# Editing a minibinder against ribosomal protein bS6

Our target was small ribosomal subunit protein bS6 from Salinispora arenicola.

Target sequence: MRHYEIMVILDSSLEERTVAPSLDTYLNVIRTAGGSVEKTDVWGRRRLAYEIDKKTEGIYAVIDLQATPAAVAELERQLRLNESVLRTKVIRPEVR

Starting binder: SLEKKKLVKKIKKQAKEIKKEFEKQGMKSMVALADSIDDDLEDAIFIFNIMHVQMEMLRAAQQ

Every structure and outcome here was predicted by a model, and none was tested experimentally.

## Design 1: Q14->L

We begin in the binder's first helix, where Q14->L was predicted to diminish binding slightly. Glutamine had hydrogen-bonded to target Y50, whereas leucine only grazed the ring, so the missing bond probably explains the cost. The starting binder remained the incumbent, our best design so far.

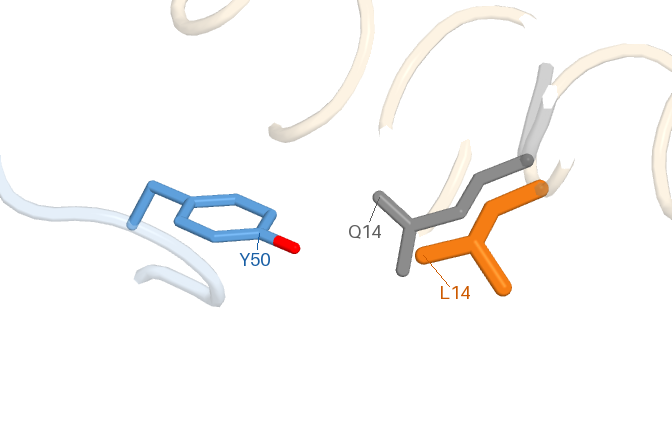
Q14->L beside target Y50, with the old side chain gray, the new one orange and target residues blue. Here and below, any dashes link polar atoms that lie close in one sampled model; the text follows the consensus of the predictions, so the two can differ.

## Design 2: M30->I, F48->L, H52->M

Together, M30->I, F48->L and H52->M were predicted to be damaging. Binder position 30, in helix 2, let go of target M7. In helix 3, L48 kept target Y50 but lost A49, which binder M52 hardly reached. Any of these losses could have contributed.

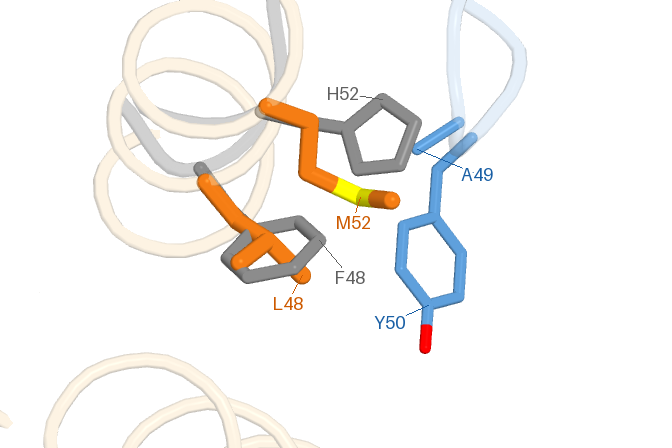
F48->L and H52->M near target A49 and Y50.

## Design 3: I47->G, V53->F, M57->A

The helix 3 edits I47->G, V53->F and M57->A were predicted to be tolerated, though a tie never displaced the incumbent. Binder G47 gave up target K89, and binder A57 gave up target W43 and R46. The new phenylalanine kept valine's partners, target W43, R46 and Y60. Binder S36 and D43 engaged target K89, perhaps compensating.

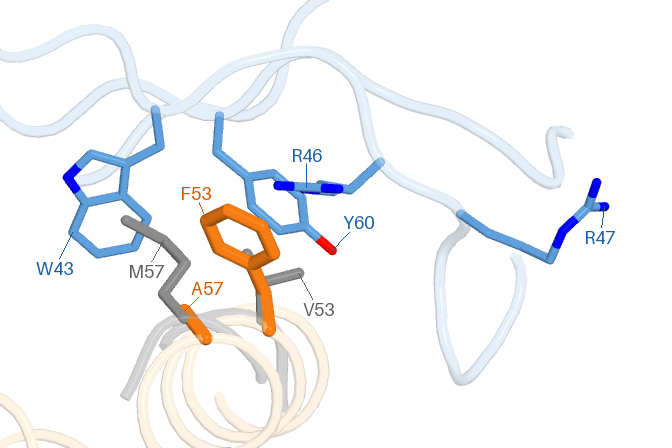
V53->F and M57->A with target W43, R46, R47 and Y60.

## Design 4: M30->E, D43->W, N49->Y

Combining M30->E, D43->W and N49->Y was predicted to diminish binding greatly. The model could not place this binder reliably, so we have only the old contacts. Binder M30 had rested on target M7, while binder N49 had nestled against target L48 and Y60 and hydrogen-bonded to the backbone of A49 and Y50. Tyrosine would struggle to reproduce that geometry, but the blame cannot be assigned to one edit.

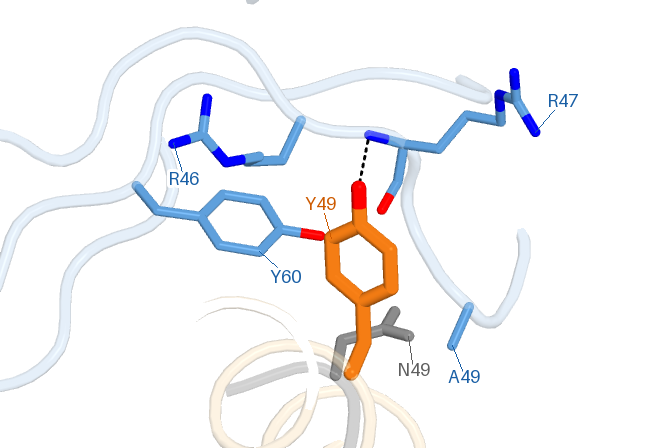
N49->Y, with the old binder laid onto the new pose, near target R46, R47, A49 and Y60.

## Design 5: S36->T, F48->G, H52->K

With S36->T, F48->G and H52->K, predicted binding was about unchanged. Removing the binder's F48 ring sacrificed packing against target loop residues A49 and Y50, but binder K52 lay against both, and binder T36 met target K89. Gains and losses may have cancelled.

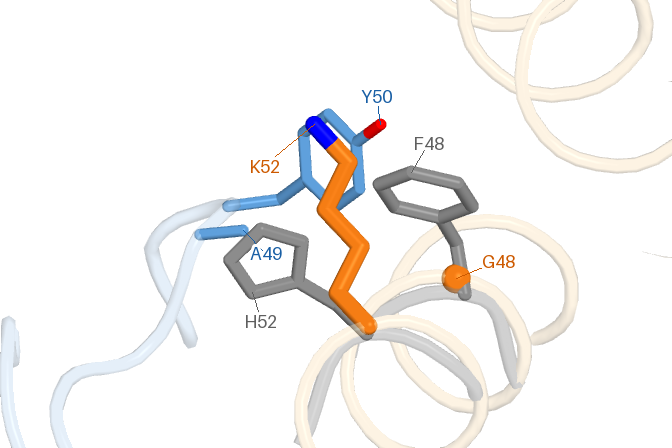
H52->K and F48->G beside target A49 and Y50.

## Design 6: I18->F

Back in helix 1, I18->F was predicted to be tolerated. Neither side chain made lasting contact with the target, so the larger ring presumably had little to offer.

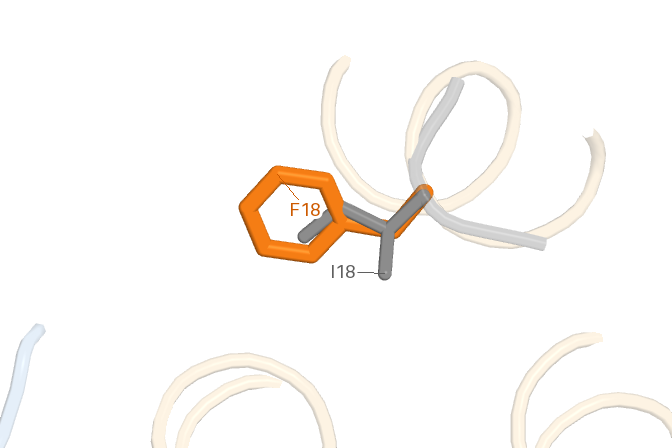
I18->F, with no target residue close enough to draw.

## Design 7: F46->E, H52->V, M57->W

The set F46->E, H52->V and M57->W was predicted to be damaging, and its placement on the target was uncertain. Binder F46 had covered target strand residues I9, R87, T88 and K89. Burying a carboxylate beside an isoleucine could be costly even with basic neighbours, although the other edits remain suspects.

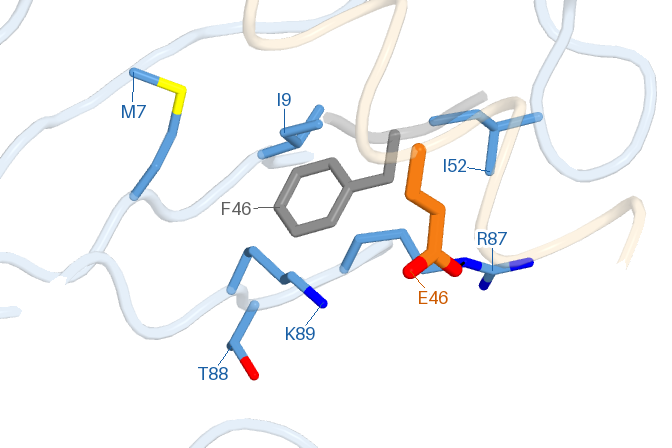
F46->E among target M7, I9, I52, R87, T88 and K89.

## Design 8: S29->L

In helix 2, S29->L was predicted to be neutral. Serine had hydrogen-bonded to target E5 and touched P93, while leucine leaned on target E5, M7 and I91. This looked like an even trade of a polar bond for packing.

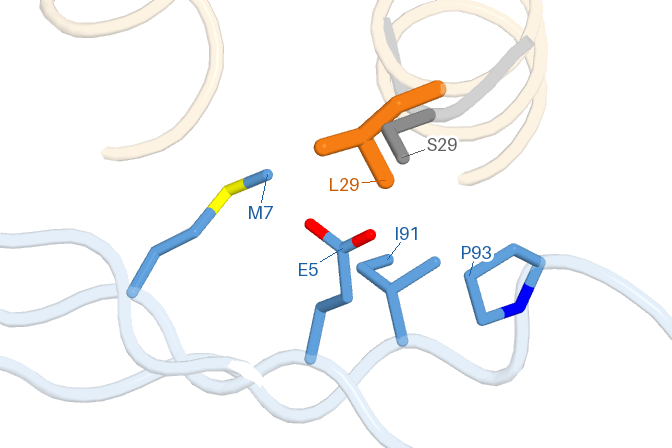
S29->L with target E5, M7, I91 and P93.

## Design 9: Q25->N, I50->M, H52->K

The edits Q25->N, I50->M and H52->K were predicted to boost binding, and this design became the incumbent. Binder position 25 had no lasting contact, 50 still met target M7, W43 and Y60, and 52 still met target A49. Binder F46 additionally reached target M7. Flexible methionine may have fitted the hydrophobic strand surface better than isoleucine, but this design did not isolate it.

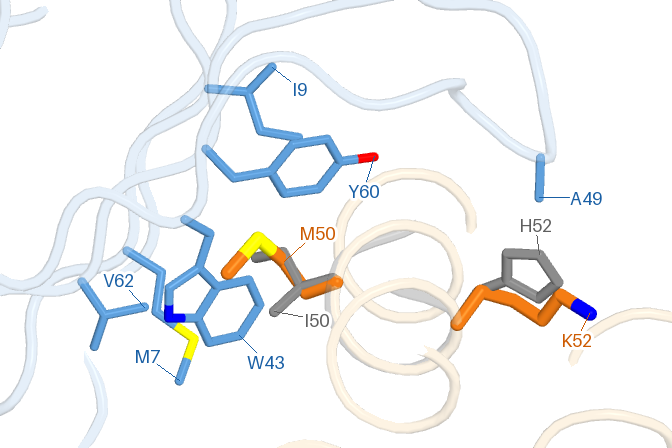
I50->M and H52->K with target M7, I9, W43, A49, Y60 and V62.

## Design 10: Q54->M

On the new incumbent, Q54->M was predicted to be tolerated. Both side chains lay against target W43, which binder M30 now also reached. Extra hydrophobicity at this helix 3 position brought no evident benefit.

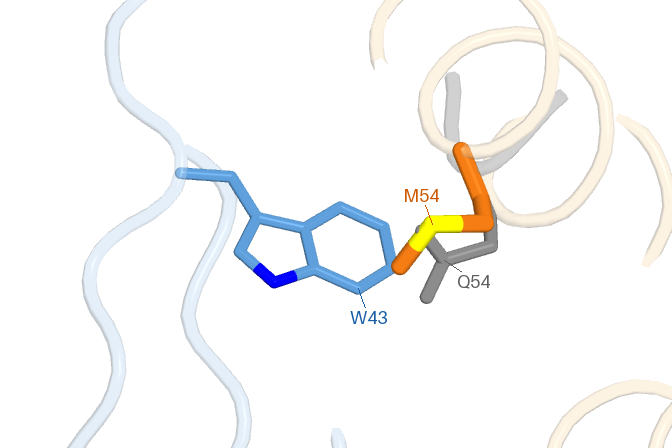
Q54->M beside target W43.

## Design 11: M50->V

One turn away, M50->V was predicted to diminish binding. Valine kept target M7 and W43 but lost Y60, and binder N49 lost its packing against that tyrosine too. The shorter side chain probably could not span the patch.

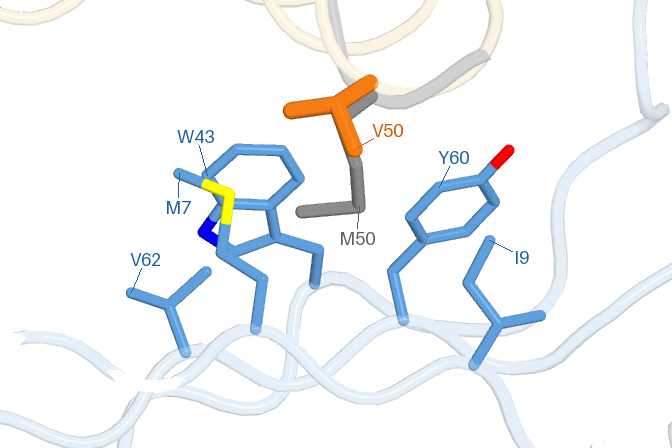
M50->V among target M7, I9, W43, Y60 and V62.

## Design 12: K10->H

Predicted binding hardly moved with K10->H in helix 1. Lysine and histidine each only brushed target Y50, consistent with a peripheral position. Binder I47 slipped off target K89 without apparent cost.

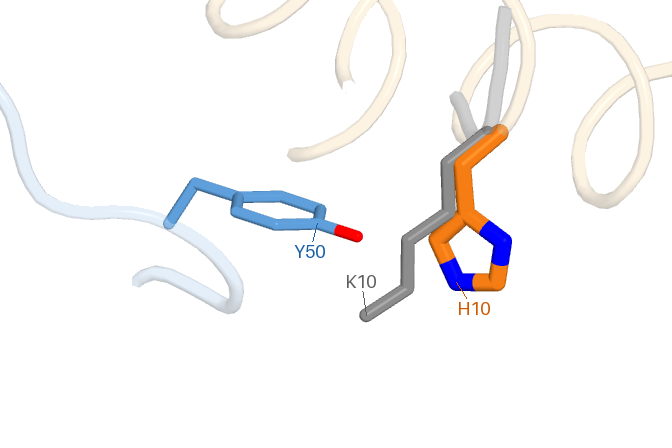
K10->H near target Y50.

## Design 13: K6->R, V53->A, Q54->K

Taken together, K6->R, V53->A and Q54->K were predicted to be highly advantageous, and all were carried into a new incumbent. Binder position 6 had no stable target contact, and 54 stayed against target W43. Alanine at 53 retained target W43 and Y60 while releasing R46. Removing an awkward contact could have helped, but the contacts alone do not explain so large a gain.

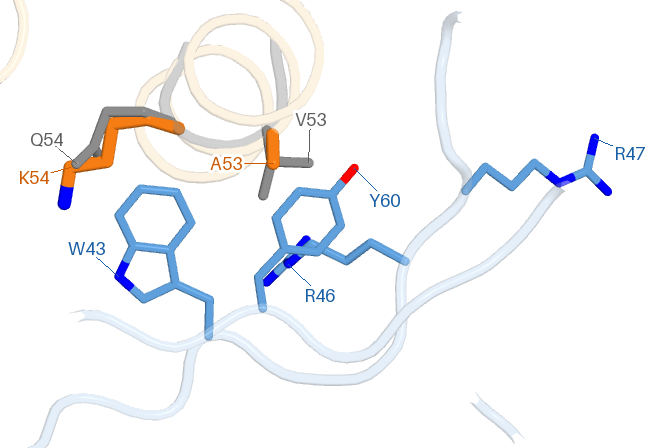
V53->A and Q54->K with target W43, R46, R47 and Y60.

## Design 14: K10->F, I45->S, F46->W

The combination of K10->F, I45->S and F46->W was predicted to be severely damaging. Binder W46 shifted toward target L48, Y60 and L86, abandoning M7, T88 and K89. Target Y50 gained binder F10 but lost binder L7, I45 and the hydrogen bond from Q14. The salt bridge from binder D43 to target K89 also went. The new aromatic contacts apparently could not repay this broad rearrangement.

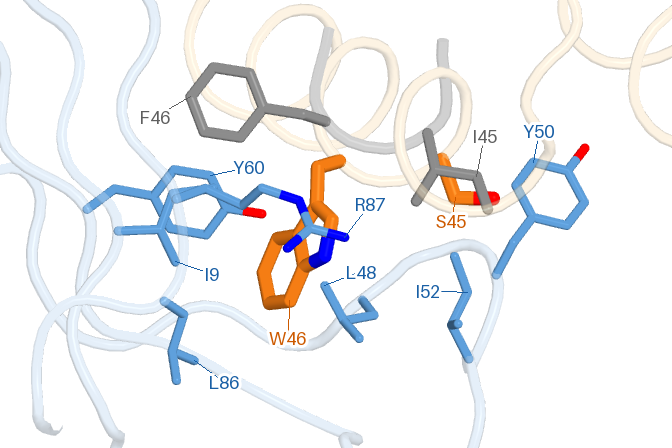
F46->W and I45->S with target I9, L48, Y50, I52, Y60, L86 and R87.

## Design 15: S36->T

On its own, S36->T was predicted to boost binding, and it joined the incumbent. Serine had scarcely reached target K89, whereas threonine settled against it, and binder M30 gained contact with target M7. The added methyl group plausibly suited the lysine's hydrocarbon stem. In design 5, the accompanying edits or the different background may have masked this benefit.

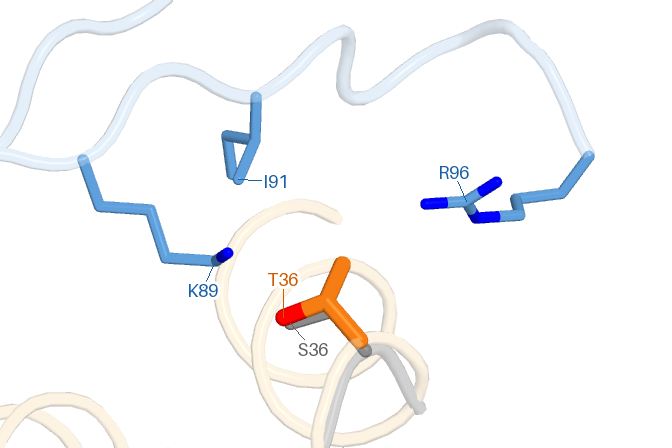
S36->T near target K89, I91 and R96.

## Design 16: Q14->E, D43->E, K54->R

The edits Q14->E, D43->E and K54->R were predicted to be neutral overall. Binder E14 preserved the hydrogen bond to target Y50, and binder R54 stayed on target W43. The longer acid at binder position 43 paired with target R87 as well as K89. Exposed salt bridges compete with water, which may be why adding more achieved little.

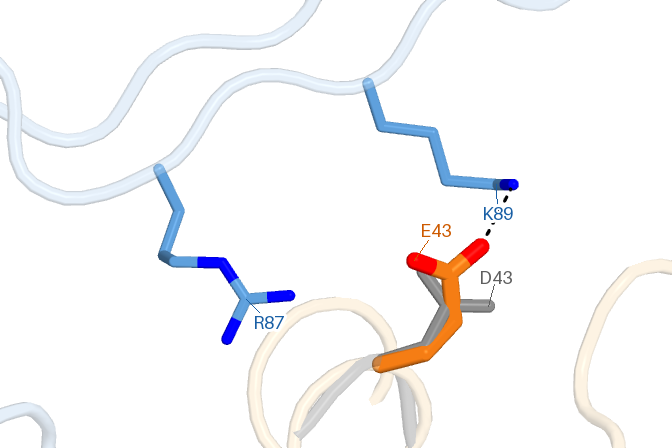
D43->E with target R87 and K89.

## Design 17: A53->V

The reversal A53->V was predicted to diminish binding sharply, isolating alanine's value in this background. Valine kept target W43 and Y60 and regained R46, while binder M57 lost that arginine and binder L33 and I47 lost target K89. Size alone is an incomplete explanation, since phenylalanine was tolerated in design 3, albeit beside a trimmed position 57. Valine's branching near the backbone, or crowding with binder M57, may have disturbed how the helix sat.

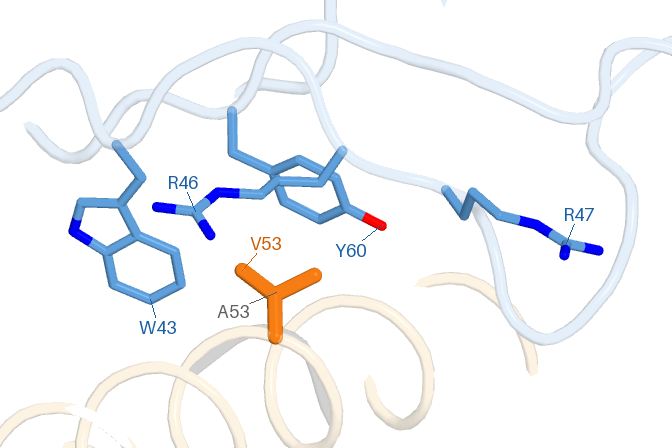
A53->V among target W43, R46, R47 and Y60.

## Design 18: S29->D, M30->V, E42->W

Making S29->D, M30->V and E42->W together was predicted to be very damaging. Binder position 29 lost its hydrogen bond to target E5, possibly through charge repulsion, and position 30 withdrew from target M7 and W43. Binder W42 exchanged a salt bridge with target R87 for packing against that arginine and target I52. We cannot separate these effects.

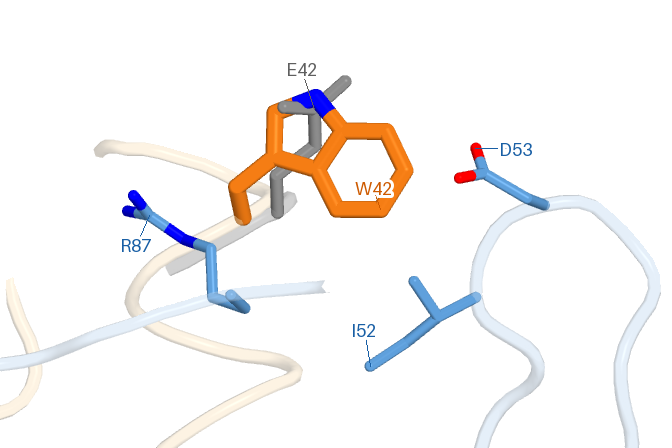
E42->W beside target I52, D53 and R87.

## Design 19: M57->D

Toward the end of helix 3, M57->D was predicted to diminish binding greatly. Methionine had lain across target W43 and R46, while aspartate offered only a salt bridge to the arginine. Because alanine was tolerated here among the edits of design 3, lost packing may not be the whole story. A charge beside the tryptophan, or aspartate's poor helix propensity, may also have hurt.

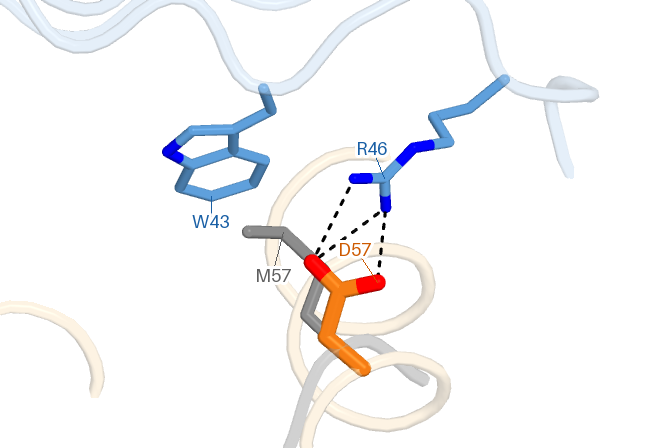
M57->D with target W43 and R46.

## What the predictions favored

Design 15 was the overall best, predicted to bind far better than the start, with a confidently modelled interface. It carried K6->R, Q25->N, S36->T, I50->M, H52->K, V53->A and Q54->K.

Final binder: SLEKKRLVKKIKKQAKEIKKEFEKNGMKSMVALADTIDDDLEDAIFIFNMMKAKMEMLRAAQQ

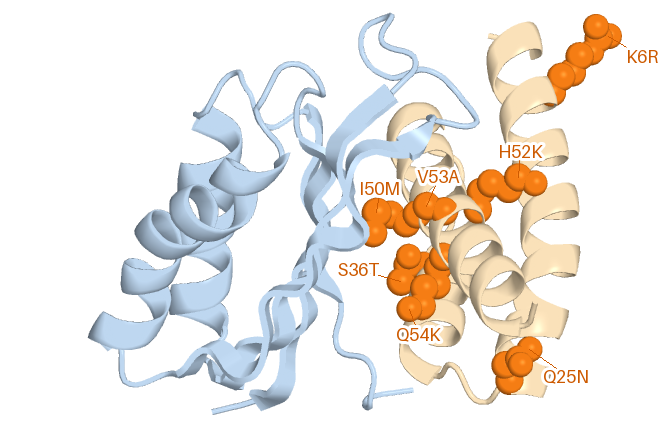
The final complex, with the target pale blue, the binder pale orange and side chains that differ from the start as orange spheres.

So what did this target want? The predictions favored a closely fitted, largely hydrophobic helix 3 across its strands. The clearest preferences were a long nonpolar side chain at binder position 50, reaching target M7, W43 and Y60, alanine over valine at binder 53, and methionine over aspartate at 57. In helix 2, they favored threonine at 36 against target K89, and in helix 1, more weakly, a hydrogen-bonding residue at 14 for target Y50.

The best design also kept the binder's hydrophobic M30 and F46 on the strands, its acidic E42 beside target R87, and its N49 amide bonded to the target's loop backbone. Every design that altered these fared worse, though always with other edits present. Binder positions 10, 18 and 54 were more forgiving.

The predictions argued against shortening binder position 50, putting valine at 53 or placing aspartate at 57, and they showed no reward for simply adding aromatic bulk or salt bridges.